# Nanobody substitutions against a Yersinia TfoX domain protein

The target was the TfoX N-terminal domain-containing protein of Yersinia enterocolitica.

Target sequence: MKKVSEHKIMQARCRFDFLGQITVRSQFGGYGLLANNIMFAVVSEGELYLRANDLVENLFRTRGMVNLVYAKRGLPVSLRYYWVDSALWEDDLALRHFAKQSYKGAKSEVLSKKVPGSFEGFTQS

Starting nanobody, numbered sequentially along the chain: QVQLQESGGGSVQAGGSLRLSCVASGSIKNILRLDWYRQAPGKQRELVAGILVDGSTFYGDFVKGRFTISRDNAKNTVYLQMDSLKPEDTAVYYCAAIVQLGPFRLKRYWGHGTQVTVSS

The two are predicted to dock like this:
């Protein structure tokens, strides 16, 4: 793991401990952040990304956040992970709110599907 | 790599207008958002406006409808129309691009900035 990602993970553990017990899972060049065993964020290359679903994605887009996109057979496919840039990282009240919404959305999605397929969606490329 | 070149800065009287341009070149296919920031002497750099690849826009609170961001996809250019300029708008204005370099890898690139000076 790169030192810049270790630093961001340490900071995230402190800032998001209000969500519950924070754990980390190493996965395909990145690190999933879990609150109460529910993944709500990813750290990769020292950058933090919040997981979204249909319920919270509009909140993130209205804030002007950008999501990851990748090409699958020449077609753009959105990954539902939204970048926490420096402006949002420095806005503690907003960041805490968005992280909480990310966690709530991830928890709701896991419960409704009864399957923890969220990790595979994280690693799909 | 993405290169950004701003233009359109200069001096203008209070109440006047300026239009800034920023041309993006290089690996521009993966630009997800283009932004304008500004930085006055002794102050922190602050977001003025942003435009996402889907055309949606975002403005800093201080803008209050005076500035408009737009994009010309054929020219790979983002514009900032600044109307009703005030002396407190005096700053260096920077273009920025958020680019996806790979799975879970975003990066922000900065232009060199263009000076805007608004006199009383």
């Amino acid at each position: 793991m790169k030192k810049v990602s270790e630093h961001k993970i340490m900071q995230a553990r402190c800032r998001f401990d209000f969500l519950g017990q924070i754990t980390v899972r190493s996965q395909f060049g990145g690190y999933g952040l879990l609150a109460n065993n529910i993944m709500f964020a990813v750290v990769s290359e020292g950058e933090l990304y919040l997981r979204a679903n249909d319920l919270v994605e509009n909140l993130f887009r209205t804030r002007g956040m950008v999501n990851l996109v990748y090409a699958k057979r020449g077609l753009p496919v959105s990954l539902r992970y939204y970048w926490v840039d420096s402006a949002l990282w420095e806005d503690d009240l907003a960041l805490r709110h968005f992280a909480k919404q990310s966690y709530k959305g991830a928890k709701s999605e896991v419960l409704s599907k009864k399957v923890p397929g969220s990790f595979e969606g994280f690693t799909q490329s | 790599q993405v290169q950004l070149q701003e233009s359109g800065g200069g001096s203008v009287q209070a109440g006047g207008s300026l239009r800034l341009s920023c041309v993006a070149s290089g690996s521009i296919k993966n630009i997800l958002r283009l932004d304008w920031y500004r930085q006055a002497p002794g102050k922190q750099r602050e977001l003025v406006a942003g435009i996402l690849v889907d055309g949606s826009t975002f403005y800093g609170d201080f803008v209050k409808g005076r500035f408009t961001i737009s994009r010309d996809n054929a020219k790979n250019t983002v514009y900032l129309q600044m109307d009703s300029l005030k002396p407190e708008d005096t700053a260096v204005y920077y273009c920025a691009a958020i680019v996806q370099l790979g799975p879970f890898r975003l990066k922000r690139y900065w232009g060199h900035g263009t000076q805007v000076t608004v006199s009383s």

All structures and binding effects here were computed from modelled interfaces, not measured.

## Q100→K

The first variant placed lysine at CDR3 position 100, where glutamine lay against target L68 and V69 and hydrogen-bonded to the V69 backbone. Predicted affinity fell. No reliable binding geometry emerged, so the reason was uncertain, but a charged amine may suit this nonpolar edge less than a neutral amide.

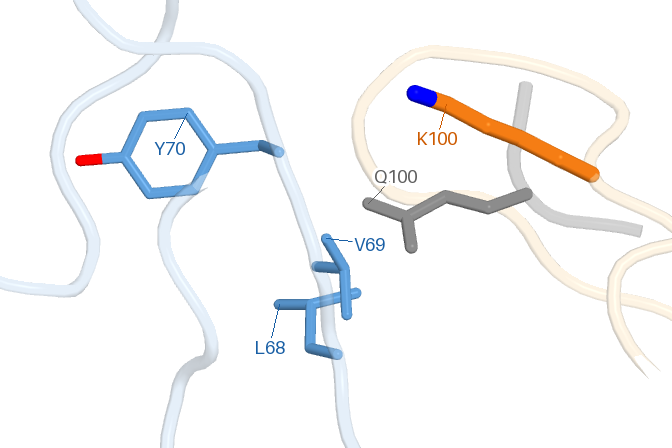
Q100→K near target L68, V69 and Y70, with the old side chain gray, the new one orange and target residues blue. The close-ups each come from a single predicted structure, whose polar contacts are dashed; the discussion ignores those that don't recur across predictions.

## L106→M

Binder L106, in CDR3, touched target Y49, L68 and W83, and its backbone hydrogen-bonded to Y49. Methionine was predicted to improve binding greatly, and this variant became the working design.

M106 gave up Y49 and settled against target V66, L68 and W83, a hydrophobic patch that its flexible, unbranched chain probably fitted better. Elsewhere, binder R33 traded its hydrogen bond to the target's G64 backbone for bonds to the R61 and M65 backbones, while binder L52 reached R61 and F58 left R63 and G64.

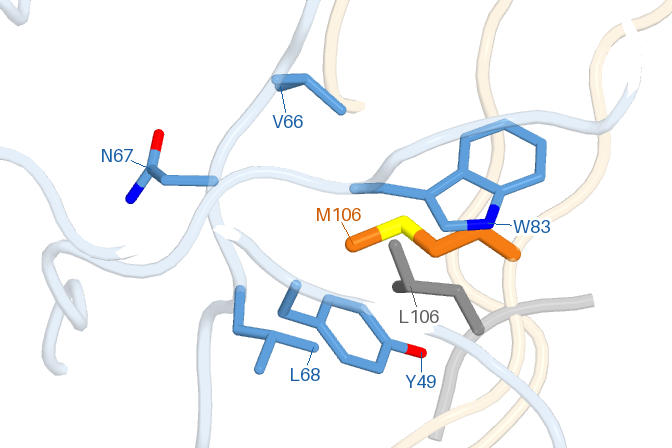
L106→M among target Y49, V66, N67, L68 and W83.

## Q100→K with M106

Lysine was tried at position 100 of the new working design, in which Q100 still bonded to the target's V69 backbone. Predicted affinity fell sharply. The complex again could not be modelled reliably, suggesting that lysine was a poor replacement for the amide in either background.

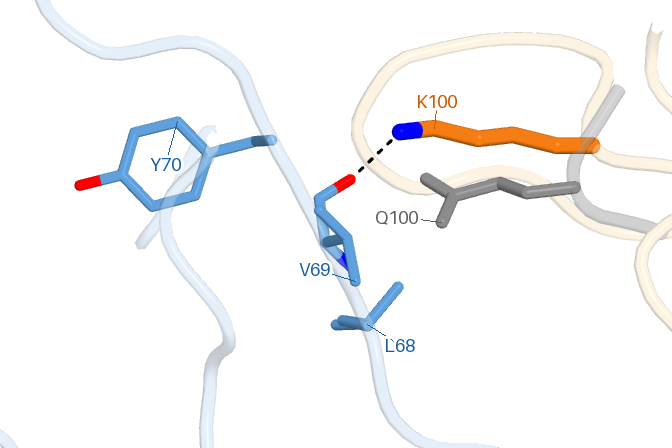
Q100→K beside target L68, V69 and Y70.

## L32→I

In CDR1, L32 rested on target V66. Its isomer isoleucine was predicted to impair binding severely. The placement of this variant was too uncertain to interpret, though branching nearer the backbone may have disturbed the loop.

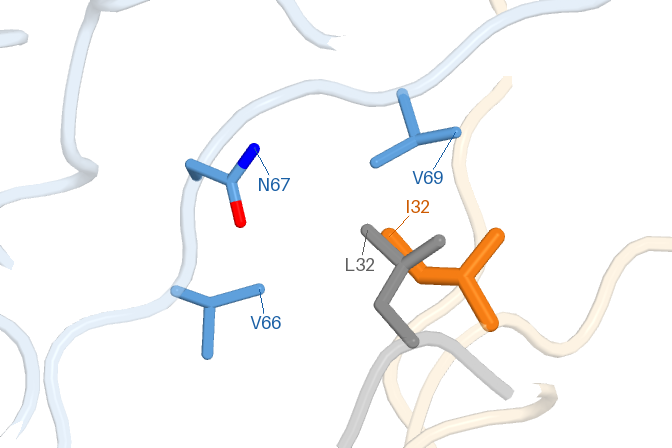
L32→I near target V66, N67 and V69.

## I98→L

This substitution moved the branch of CDR3 residue I98, which touched target V66 and W83. Predicted affinity dropped steeply. Leucine kept both partners, but the nanobody shifted and its R33 reverted from the target's R61 and M65 backbones to G64. Shape, more than hydrophobicity, seemed to matter here.

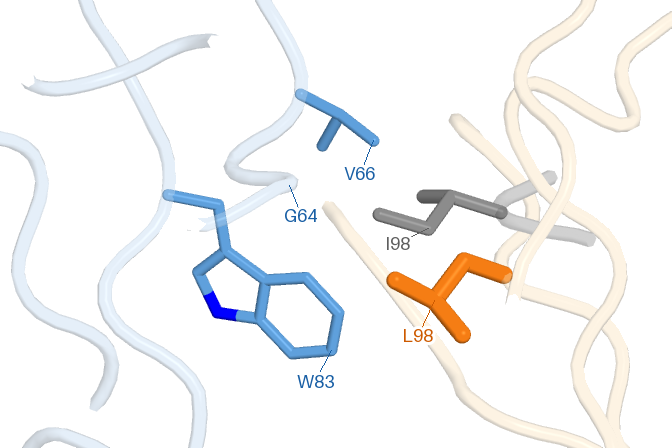
I98→L beside target G64, V66 and W83.

## K107→L

K107, in CDR3, only grazed target W83. Replacing it with leucine was predicted to impair binding greatly. L107 was equally peripheral, yet the nanobody moved, binder R33 switched back to target G64, and binder L52 left target R61. The local contacts did not explain the loss; an effect on loop conformation was possible.

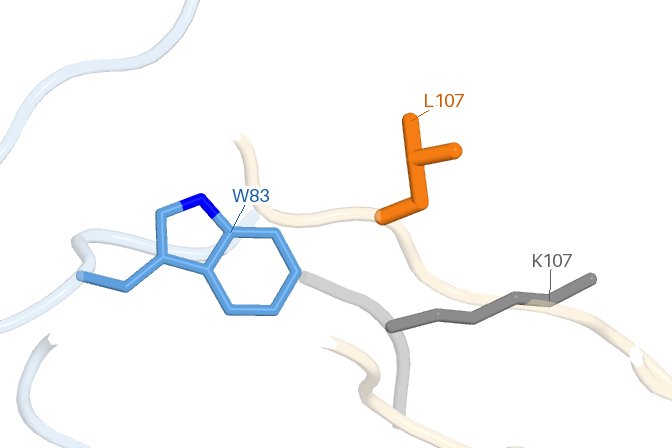
K107→L near target W83.

## F104→Y

Tyrosine added a hydroxyl to CDR3 residue F104, which contacted target G29, S44, E45, Y49, L68 and F122 and made a backbone hydrogen bond to Y49. Predicted affinity fell.

Y104 kept that bond and added one to the target's F122 backbone, but lost its packing against E45, Y49 and L68. Binder R33 again reverted to target G64. Accommodating the hydroxyl probably cost more than the new bond returned.

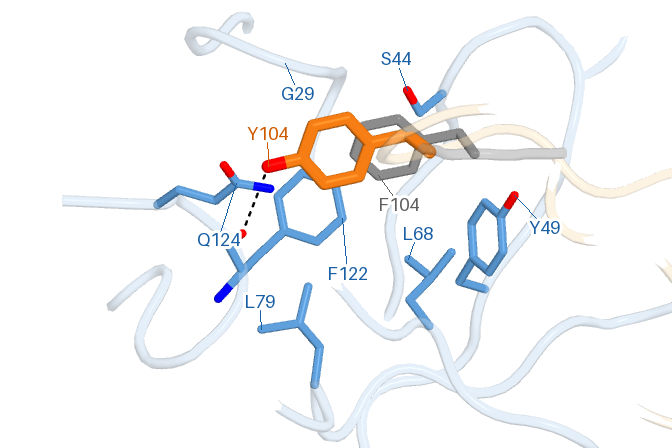
Y104 replacing F104 among target G29, S44, Y49, L68, L79, F122 and Q124.

## P103→L

The neighbouring binder residue, P103, made only glancing contact with target L68. With leucine there, predicted affinity fell a long way. L103 merely brushed target F28, Y70, L79 and F122, the nanobody shifted, and its R33 lost the R61 and M65 bonds. Proline's rigid ring may have been holding the CDR3 tip in shape.

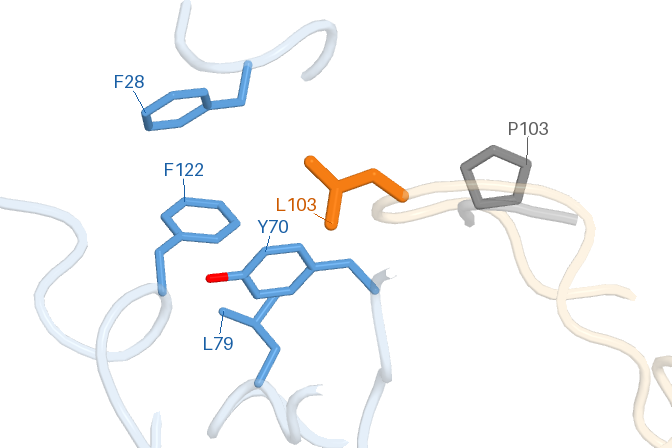
P103→L near target F28, Y70, L79 and F122.

## D54→L

D54, in CDR2, formed a salt bridge with target R61. Leucine was predicted to impair binding severely. No dependable complex was obtained, but removing the arginine's charged partner was a plausible cause.

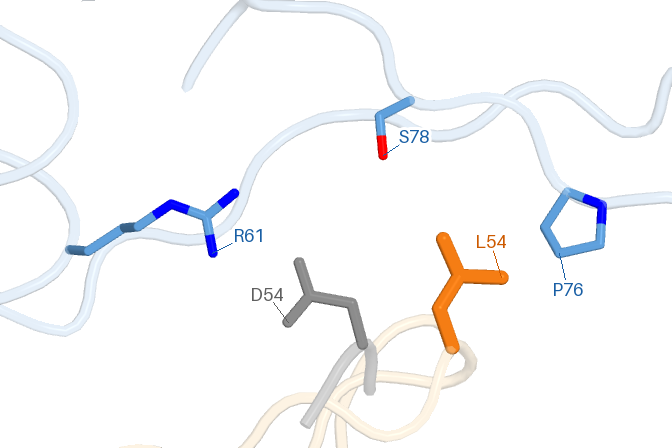
D54→L near target R61, P76 and S78.

## D35→K

This variant reversed the charge of CDR1 residue D35, which had no consistent contact with the target. Predicted affinity fell sharply, and the nanobody found no well-defined position. Interface contacts offered no explanation, although lysine could have upset the binder's own structure near R33.

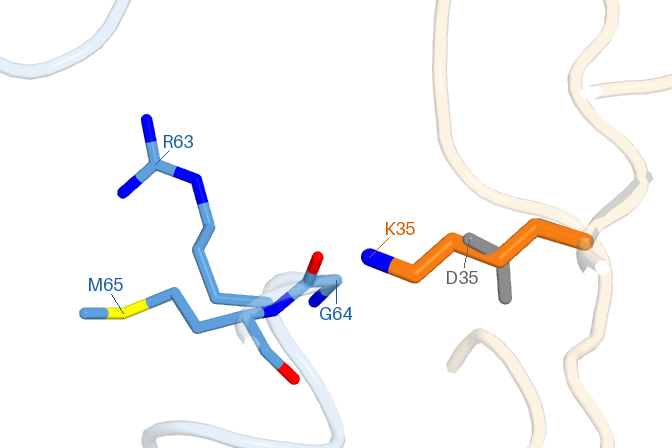
D35→K near target R63, G64 and M65, with the variant laid onto the earlier design's pose.

## R33→L

Binder R33, in CDR1, hydrogen-bonded to the backbones of target R61 and M65 and lay against G64 and V66. Leucine was predicted to impair binding greatly.

L33 retained only V66. Binder S56 gained a hydrogen bond to target R61, but L52 left that residue and binder R108 lost its bond to the G64 backbone. This stretch of target backbone apparently needed a hydrogen-bond donor, which leucine's side chain lacks.

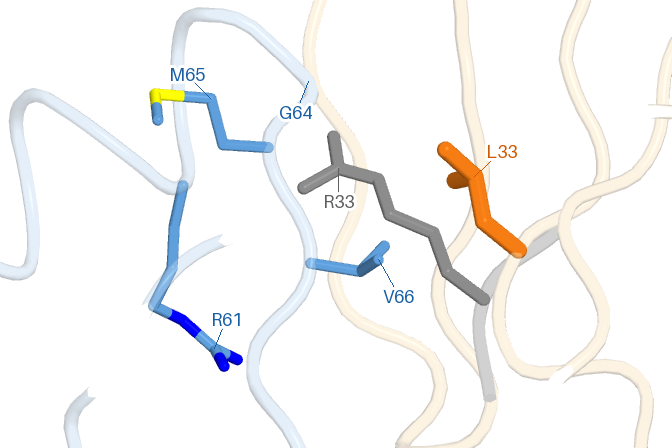
R33→L beside target R61, G64, M65 and V66.

## R33→K

Lysine kept the positive charge at the same position, where arginine bridged the target's R61 and M65 backbones. Predicted affinity fell, though less than with leucine. K33 touched target G64 and V66 but bonded only to the G64 backbone, and the L52 and R108 contacts were lost as before. A single amine probably could not span the carbonyls that arginine's broad guanidinium group reached.

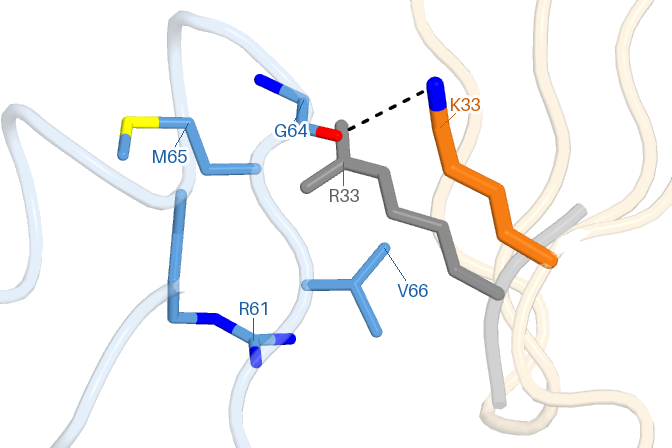
R33→K beside target R61, G64, M65 and V66.

## I98→F

Phenylalanine put an aromatic ring where binder I98 met target V66 and W83. Predicted affinity dropped steeply. No trustworthy arrangement was found, and the ring may simply have been too bulky for the space.

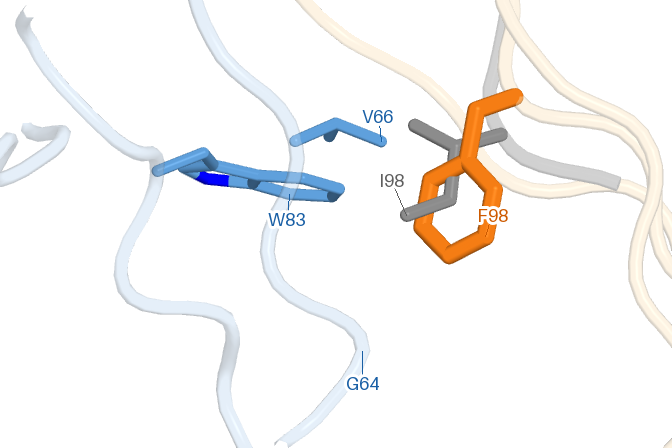
I98→F near target G64, V66 and W83.

## D35→E

Glutamate lengthened binder D35, which lacked a steady target partner, while keeping its charge. The substitution was predicted to impair binding greatly. E35 also had no lasting target contact, but binder R33 exchanged its R61 and M65 bonds for one to G64. Taken with the lysine variant, this suggested that aspartate's short acidic side chain helped indirectly, perhaps by positioning R33.

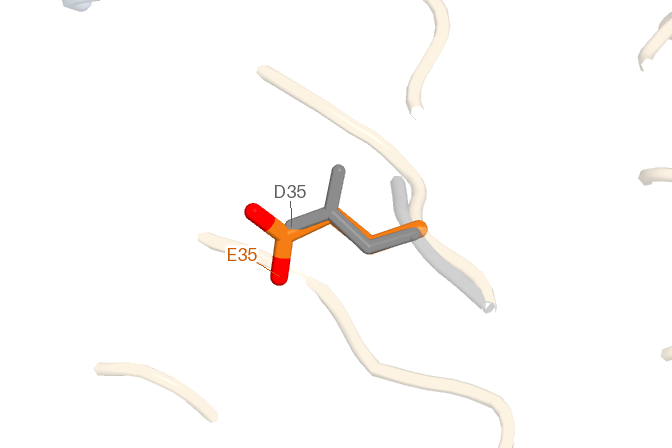
D35→E, with the old binder laid onto the new pose and no target residue close enough to draw.

## I98→V

Valine shortened binder I98 by a carbon at its contact with target V66 and W83. Predicted affinity rose, and V98 joined M106 in the working design.

V98 kept both partners, and binder R108 now lay against target W83. Given the leucine and phenylalanine results, the site seemed to prefer a small β-branched residue, possibly because it left room for neighbours to close around the tryptophan.

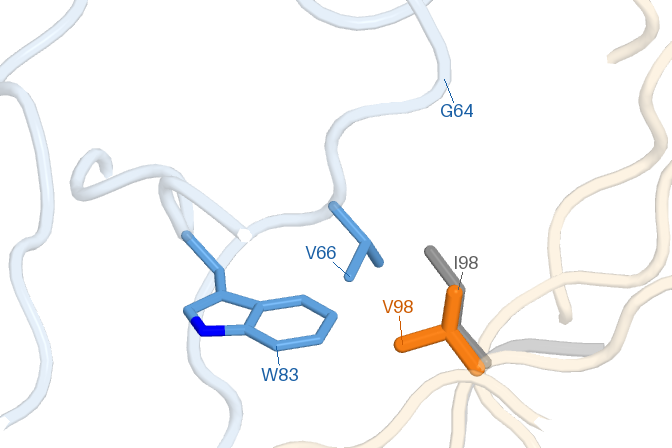
I98→V beside target G64, V66 and W83.

## F58→V

In CDR2, F58 leaned on target R61. Valine was predicted to improve binding and was carried forward into the working design.

V58 touched both R61 and T62 on the target helix. R61 also regained its salt bridge with binder D54 and formed a hydrogen bond with binder S56. Removing a ring that offered no hydrogen bond may have let the arginine meet these polar partners.

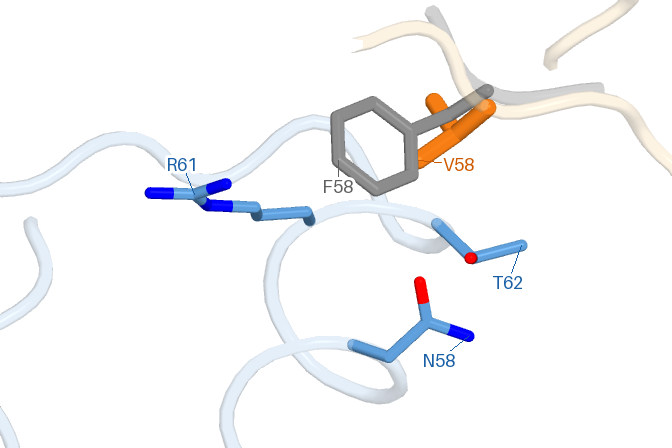
Binder F58→V beside target N58, R61 and T62.

## M106→Q

Glutamine put a polar side chain of similar length in place of binder M106, which sat against target V66, L68 and W83. Predicted affinity fell. Q106 bonded to the target's N67 backbone and kept L68 and W83, but lost V66, while binder F104 left target E45. The new bond probably did not repay the cost of placing an amide on a hydrophobic patch.

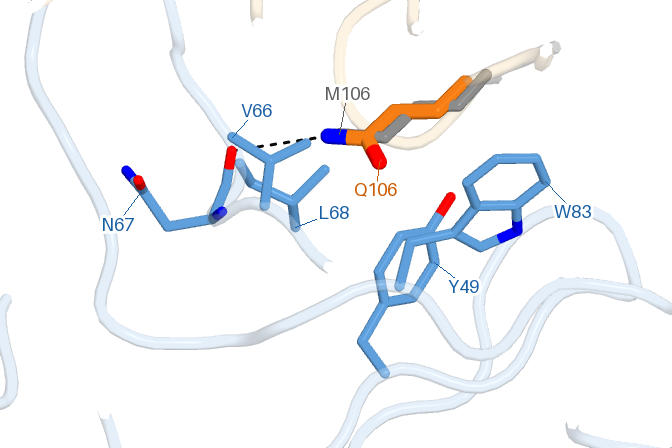
M106→Q among target Y49, V66, N67, L68 and W83.

## V58→Y

Tyrosine restored a ring at binder position 58, where valine touched target R61 and T62. Predicted affinity was essentially unchanged, and the working design kept valine. Y58 lay against target N58 and R61 and hydrogen-bonded to R61. That bond, unavailable to phenylalanine's side chain, may have offset the bulk and the lost T62 contact.

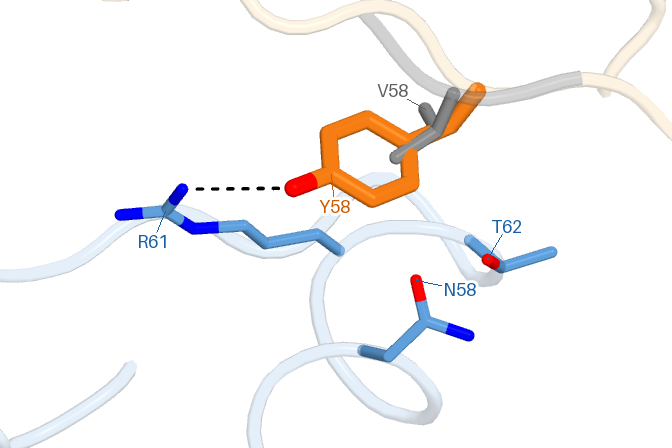
Binder V58→Y beside target N58, R61 and T62.

## The resulting design

The best design combined L106→M, I98→V and F58→V. Its predicted affinity was far above that of the starting nanobody, and its interface was modelled with confidence.

Final sequence: QVQLQESGGGSVQAGGSLRLSCVASGSIKNILRLDWYRQAPGKQRELVAGILVDGSTVYGDFVKGRFTISRDNAKNTVYLQMDSLKPEDTAVYYCAAVVQLGPFRMKRYWGHGTQVTVSS

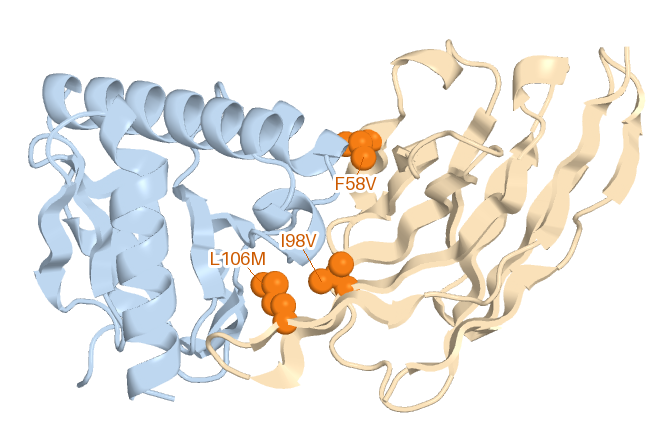
The final complex, with the target pale blue, the binder pale orange and side chains that differ from the start as orange spheres.

## What the predictions favored

On the target's hydrophobic V66, L68 and W83 patch, the predictions favored carefully shaped nonpolar binder residues: leucine at 32, small β-branched valine at 98 and flexible methionine at 106. Phenylalanine was preferred to tyrosine at binder position 104, beside target F28, S44, E45 and L68.

The surrounding polar sites favored specific partners: binder R33 for the target's R61 and M65 backbones, Q100 for the V69 backbone, and D54 for the R61 side chain, which S56 also bonded. Valine or tyrosine served at binder position 58. Binder R108, never varied, linked target G64, W83 and D85.

The predictions argued against extra bulk at 98, altered branching at 32 or 98, lysine at 100, and trading nonpolar packing for a hydrogen bond at 104 or 106. They also favored keeping binder D35, P103 and K107, where every substitution greatly lowered predicted affinity despite little or no direct contact with the target.